Client: The target is a DUF2642 domain-containing protein from Aneurinibacillus: MGFLHQYIGQFVCVELSGEKKHEGKLLDVGNDILVLNTMTQFIYLPLTHIQYVNLLMPQTEESMQSPNVGLINHENEISFRKILNNAKGLFIEIYVTGNQSLHGYVTGVLSDYFVFYSPVYKTMFIPFFHLKWLIPYSDNKTPYSLDSHLFPLHPSNVTPARSFDLQLKKLEGSLVVFDIGQHPNKVGVLKRVDGGMIELTTVNGTVCCGMQHIKTAHFPDL

The starting nanobody, numbered sequentially like the target, is: QVQLVESGGGSVQPGGSLRLSCVVSGYTPSIAIMGWFRQVPGKGLEWVSGIIWGNGETYYADSVKGRFTISQDNAKNTVYLQMNSLKPEDTAMYYCAALVYDSSTKEAEVYWGKGTQVTVSS

Structure prediction before any mutation:
Amino acid sequence: MGFLHQYIGQFVCVELSGEKKHEGKLLDVGNDILVLNTMTQFIYLPLTHIQYVNLLMPQTEESMQSPNVGLINHENEISFRKILNNAKGLFIEIYVTGNQSLHGYVTGVLSDYFVFYSPVYKTMFIPFFHLKWLIPYSDNKTPYSLDSHLFPLHPSNVTPARSFDLQLKKLEGSLVVFDIGQHPNKVGVLKRVDGGMIELTTVNGTVCCGMQHIKTAHFPDL
Amino acid sequence: QVQLVESGGGSVQPGGSLRLSCVVSGYTPSIAIMGWFRQVPGKGLEWVSGIIWGNGETYYADSVKGRFTISQDNAKNTVYLQMNSLKPEDTAMYYCAALVYDSSTKEAEVYWGKGTQVTVSS
């Protein structure tokens, strides 16, 4: 597992599906995540979605100084779950799907998903498997340049369910948006959650879809 | 019952604009989603755009992104489709649709308007 450790300190290009890429200095590697420094940002990338890590031509040491800002805990090897827990209450950018990143903060970390508050979509439920990268905000910035008082410390008093399937099952009968509404079959009334399948009533008719393909979920009426 | 009436169709030249309206009337327990669909004769129904009634979230088919804008006026029970940079392939009958649900009965139904014709030709 540790062969990427030998490339720590080198400049790399990390490529994901959909021709998405990030370039920077490789700062750290864990069992399931790596960290890049791009000179302005720390980028945390779960290994699951990485297709290639390409070594780049070296830059001079003086052109790439490590900032000390980040989510790294030096006491233990970094992990995806630890990074998410360390990000609670901090403003972050995340990429899951589509043409846009989501901006907000983590409010909970459960067995196979996390809860994310967005000022645009409010409370969102996001399976770990679908997170492609995470970028912490620098000091003195907020999502969309909104006043910080618009970001509630406790956006909901409802305790999230232990797992993503139980969370969706708990919200049967509600209007739901999956995957930020990228397709009409992703928006509708959540009729049933059972056996890893979801029944959704949409304007385009009733559809059934596999839960493993749901990348985000939010509930406009909550 | 819920009734949907579209208006604003007509003929325009390529590059032109039209604004469609859909007025919702009748007794409604809850409108969840409004959408626009279109159909060319002899072809299936194609989804164009949607809006969530409560919070105003919008979404679009790839073929119309950047050219069409869906919006709502809740005070008038009306949804709009602003169509800019129209192309001949946008020629179709345009239908308004509503997903309505009653949270007490947990029943959901889709209602359709009668359509309004849009023709884009030189």

Consultant: All structures here are computed, so every binding outcome is a prediction rather than a measurement.

Client: Does I33A+V110I undermine what the starting design does well?

Consultant: Yes, predicted binding falls, and the variant has no reliable pose. Originally, binder Ile33 in CDR1 rests against target Leu175, Val187 and Val203, while Val110 in CDR3 also meets Val203. Alanine probably covers this hydrophobic patch poorly, but either change could be responsible.

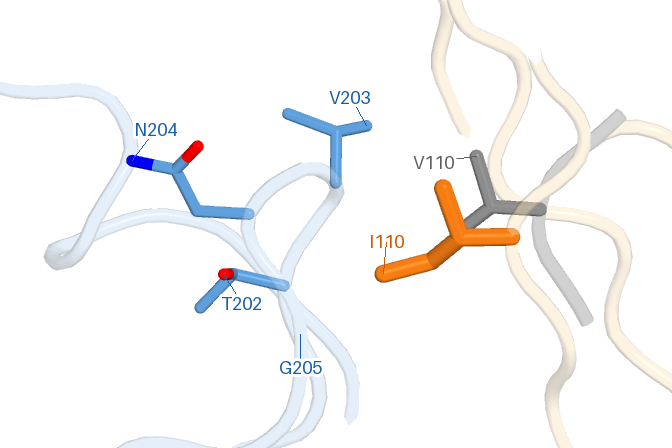
V110I beside target Val203 and Asn204, with the old side chain gray, the new one orange and target residues blue. Throughout, dashed lines are the polar contacts of just the one model drawn; a bond that most other predictions lack is treated as absent in the text.

Client: Would A32K bind more weakly than the starting design, or more strongly?

Consultant: More strongly, by prediction, making it the running best. In CDR1, Lys32 keeps alanine's contact with target Leu175 and adds a salt bridge to target Asp221. That charge pair apparently outweighs two losses: binder Glu57's packing against target His218, and binder Lys106's backbone hydrogen bond to target Lys191.

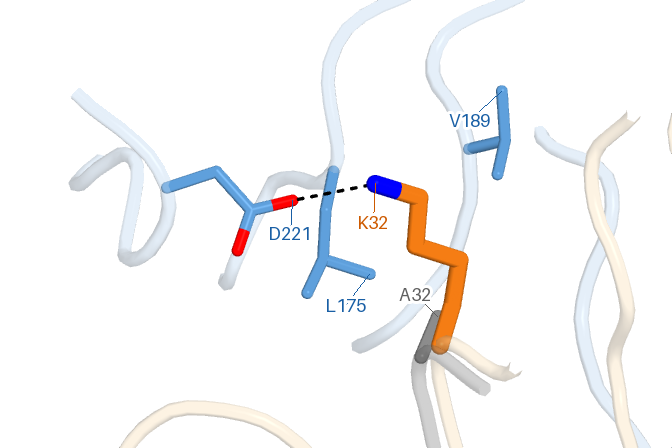
A32K beside target Leu175, Val189 and Asp221.

Client: After I52Q, does binding go down?

Consultant: Yes, predicted binding drops sharply. Ile52 in CDR2 lies against target Val187 and Pro220, and with glutamine no dependable pose emerges. A polar amide probably cannot reproduce isoleucine's fit on that nonpolar surface.

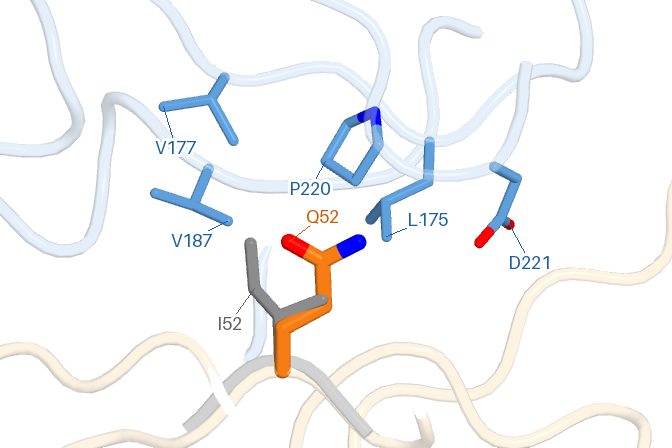
I52Q laid onto the earlier pose, near target Val187 and Pro220.

Client: Where does I33M+Y59L stand relative to the running best?

Consultant: About level in the predictions, so neither change is kept. Binder Met33 holds target Val187 and Val203 but loses Leu175. In CDR2, Leu59 keeps tyrosine's contact with target Gly181 but loses Val187. Binder Ile52 and Leu99 pick up target Leu175 and Val189 respectively, which may compensate.

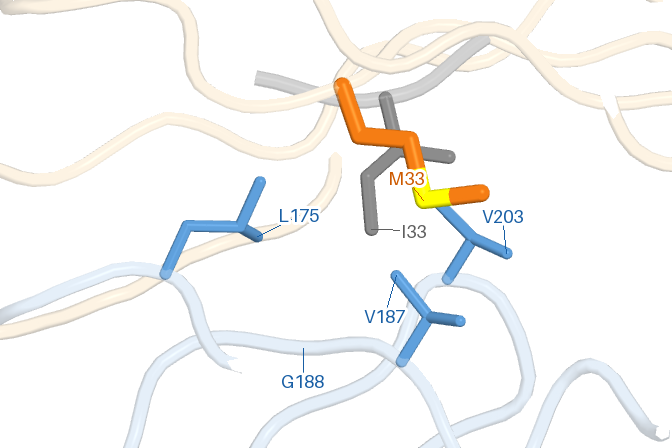
I33M among target Leu175, Val187 and Val203.

Client: Should I expect V110Y to boost binding?

Consultant: No, expect a steep decline. Binder Val110 sits against target Val203, whereas the tyrosine variant cannot be placed with confidence. There may be too little room for a ring.

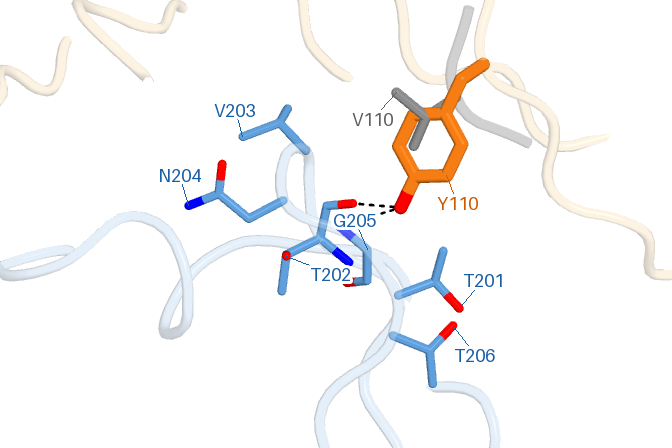
V110Y near target Thr202, Val203 and Asn204.

Client: Does N55Y undermine the running best?

Consultant: Yes, it is predicted to bind less well. Asn55 in CDR2 only grazes target Pro220, while tyrosine lies against both Pro220 and Asp221. Binder Ile52 also gains target Leu175, and binder Tyr59 gains target Val177. These added contacts do not explain the decline.

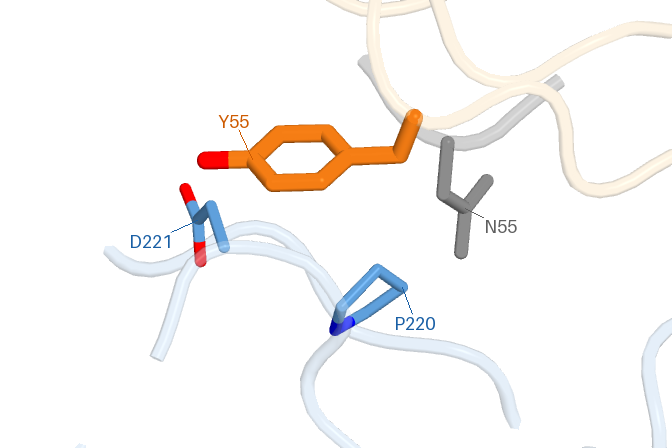
N55Y beside target Pro220 and Asp221.

Client: Would I33P bind more weakly or more strongly?

Consultant: Much more weakly, the predictions say, with no convincing pose. Proline probably cannot span target Leu175, Val187 and Val203 as binder Ile33 does, and its constrained backbone may distort CDR1.

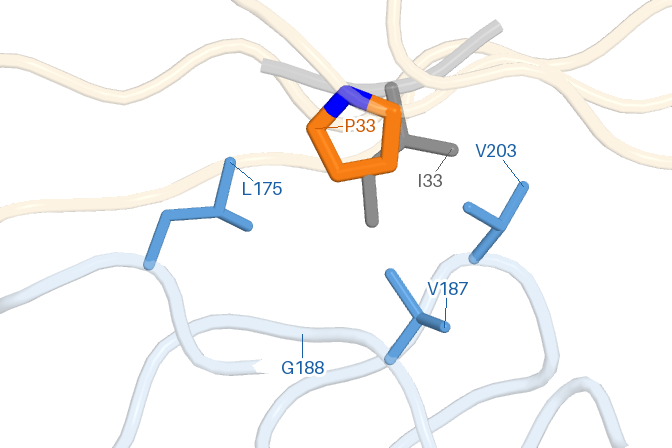
I33P among target Leu175, Val187 and Val203.

Client: Does binding go down after L99S?

Consultant: Yes, a large fall is predicted. Leu99 in CDR3 nestles against target Gly188, Thr201 and Thr202, and serine leaves the binder's placement uncertain. Although threonines are polar, this spot seems to need leucine's nonpolar bulk more than a hydroxyl.

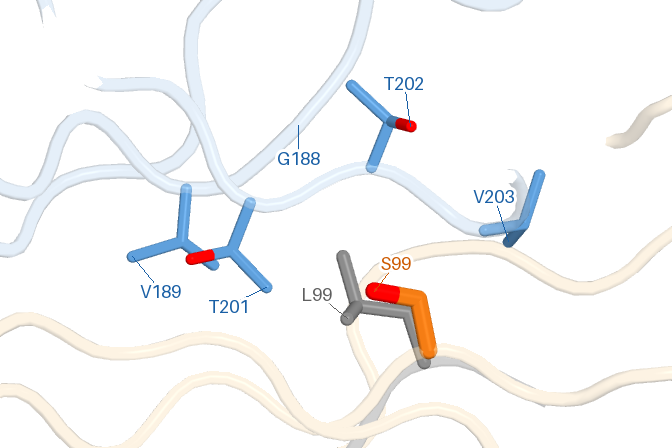
L99S laid onto the earlier pose, near target Gly188, Thr201 and Thr202.

Client: Where does Y59L alone stand against the running best?

Consultant: Roughly level in predicted binding, so tyrosine stays. Binder Leu59 again touches target Gly181 and gives up Val187, suggesting that the ring's longer reach is dispensable.

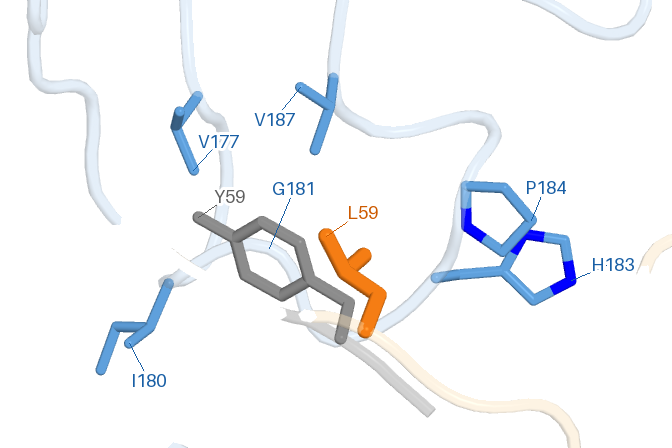
Y59L near target Gly181, Pro184 and Val187.

Client: Should I expect a boost from I52L+A108M?

Consultant: No, expect a large decline, with no trustworthy pose. In the running best, binder Ile52 meets target Val187 and Pro220, and Ala108 in CDR3 tucks against target Val189 and Thr201. Leucine's different branching may fit badly, or methionine may crowd alanine's space; this variant cannot separate them.

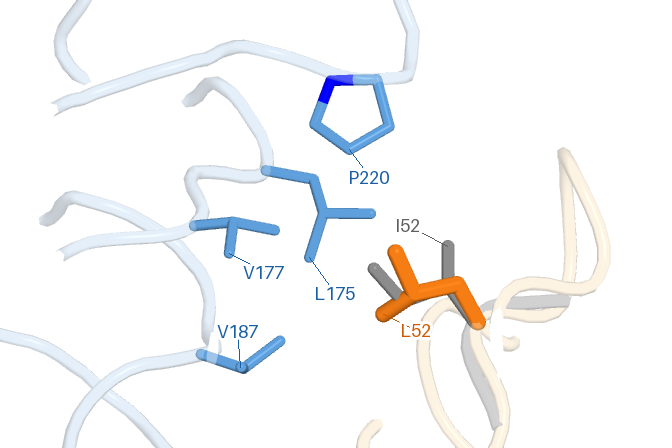
I52L laid onto the earlier pose, near target Leu175, Val187 and Pro220.

Client: Does E57D+V110F undermine the running best?

Consultant: Yes, severely in the predictions, and the pose is unresolved. Glu57 in CDR2 hydrogen-bonds to target His218, which the shorter aspartate might miss. Replacing binder Val110 with phenylalanine could crowd target Val203, echoing V110Y, though neither change is isolated here.

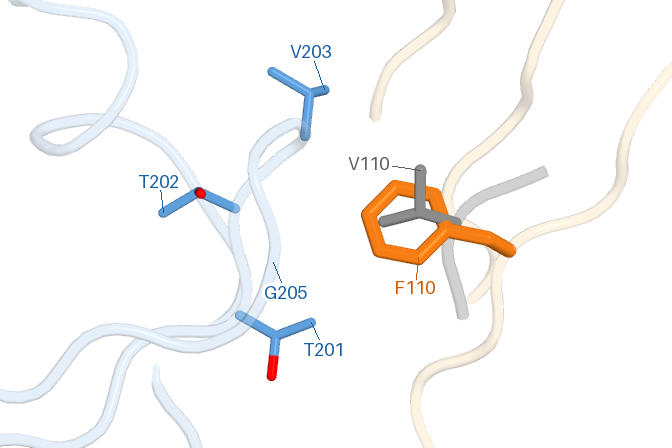
V110F near target Thr201, Thr202 and Val203.

Client: Would Y101G+S103K bind more weakly or more strongly?

Consultant: More strongly, as modelled, and it becomes the running best. In CDR3, Tyr101 rests on target Val189, which glycine only brushes. Binder Ser103 has no consistent partner, but lysine there meets target Gly173 and hydrogen-bonds to Ser174. Binder Lys106 now lies against target Glu172 and Gly173, forming a salt bridge with the glutamate. Glycine may let the loop resettle, but the credit belongs to the pair.

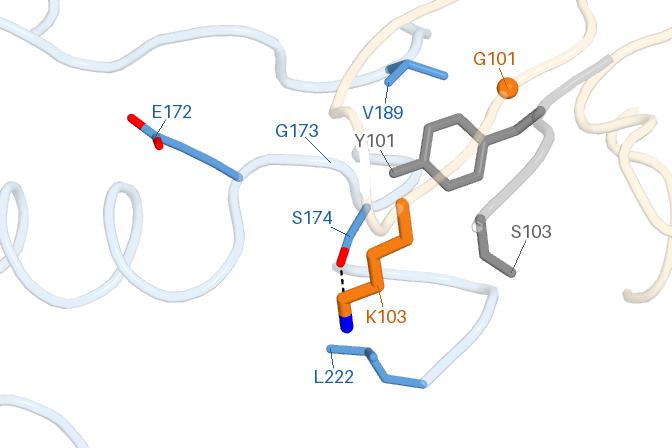
Y101G+S103K, with the old binder laid onto the new pose, near target Glu172, Gly173, Ser174 and Val189.

Client: After Y59M+A108S, does binding go down?

Consultant: Yes, computed binding falls a long way, and no reliable pose remains. Binder Tyr59 normally contacts target Gly181 and Val187, and binder Ala108 contacts target Val189 and Thr201. Since position 59 tolerates leucine, suspicion falls on serine's hydroxyl in a snug spot, but methionine is not cleared.

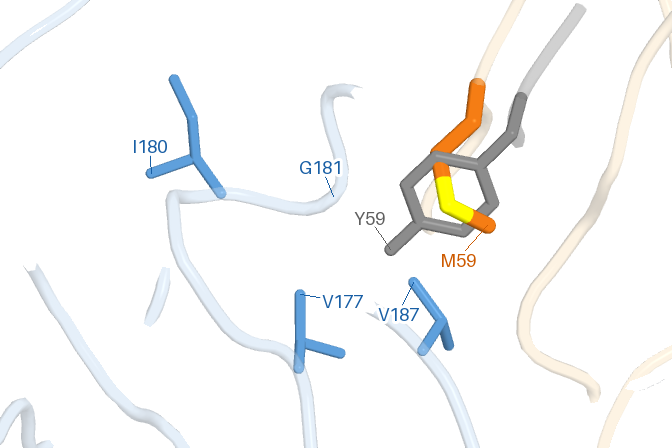
Y59M near target Val177, Gly181 and Val187.

Client: Where does K103Q+K106L stand relative to the running best?

Consultant: Far behind, by prediction, without a clear pose. Both CDR3 changes remove a positive charge. Leucine cannot make binder Lys106's salt bridge to target Glu172, and glutamine may not preserve binder Lys103's contacts with target Gly173 and Ser174. Either loss could matter.

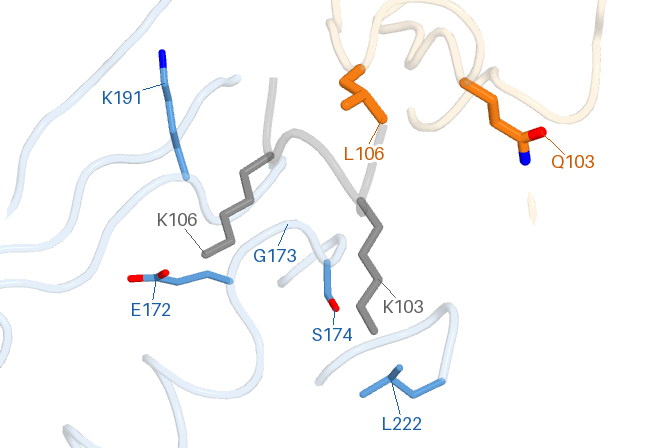
K103Q+K106L laid onto the earlier pose, near target Glu172, Gly173 and Ser174.

Client: Should I expect G35A to boost binding?

Consultant: Yes, a boost is predicted, and the change joins the running best. Gly35 in CDR1 makes no lasting contact, whereas alanine reaches target Val203. Its methyl group probably fills a small hydrophobic gap.

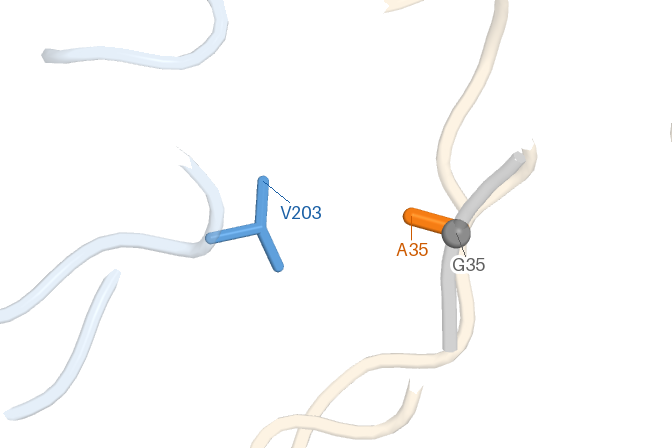
G35A beside target Val203.

Client: Does K103Y undermine the running best?

Consultant: Yes, predicted binding suffers greatly. Binder Lys103 at this stage touches just target Gly173, while tyrosine lies against both Gly173 and Ser174. Elsewhere, binder Glu57 loses its packing against target His218. That loss, or removing a positive charge near target Glu172, may outweigh the added contact.

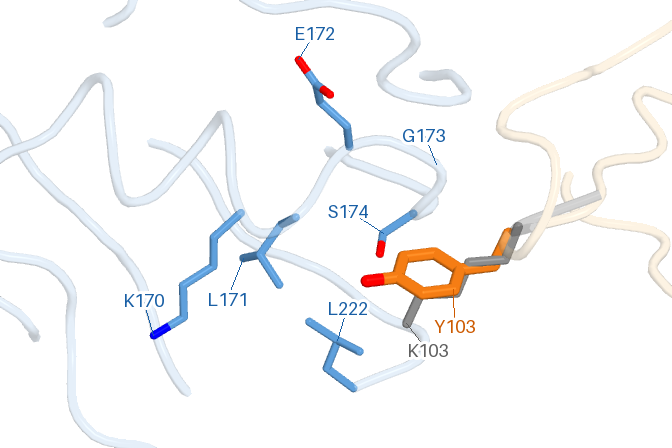
K103Y near target Glu172, Gly173 and Ser174.

Client: Which design is best overall?

Consultant: The one carrying A32K+G35A+Y101G+S103K. It is predicted to bind far better than the start, with moderate confidence in its modelled interface. Its sequence is: QVQLVESGGGSVQPGGSLRLSCVVSGYTPSIKIMAWFRQVPGKGLEWVSGIIWGNGETYYADSVKGRFTISQDNAKNTVYLQMNSLKPEDTAMYYCAALVGDKSTKEAEVYWGKGTQVTVSS

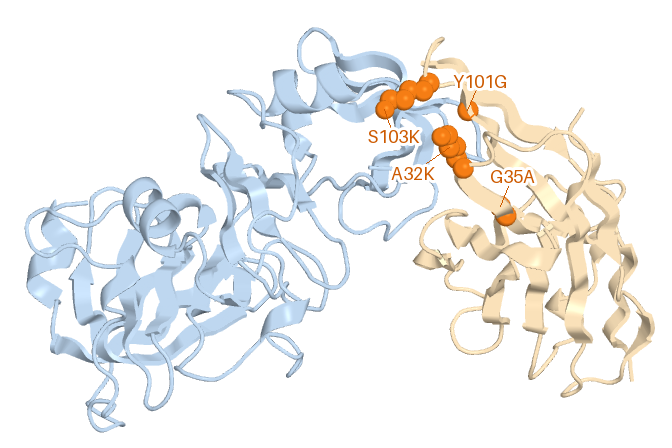
The whole final complex, with the target pale blue, the binder pale orange and side chains that differ from the start as orange spheres.

Client: What does this target want from a binder?

Consultant: The predictions favor a closely fitted hydrophobic center. Binder Ile33 and Ile52 cover target Leu175 and Val187, while binder Ile33, Ala35, Phe37 and Val110 gather around target Val203. Binder Leu99 supplies nonpolar bulk against target Gly188, Thr201 and Thr202, and the binder's small Ala108 fits by target Val189.

Around that center they favor complementary charges. Binder Lys32, Lys106 and Glu107 pair with target Asp221, Glu172 and Lys191 respectively. Lysine also suits binder position 103, beside target Gly173, and binder Glu57 hydrogen-bonds to target His218.

On the binder, methionine at 33 and leucine at 59 appear tolerated. The predictions argue against proline at 33, polar replacements at 52 or 99, aromatic rings at 110, and tyrosine at 55 or 103, even where it adds contact. Changing Ala108 or Lys106 also looks risky, though that evidence comes only from paired changes.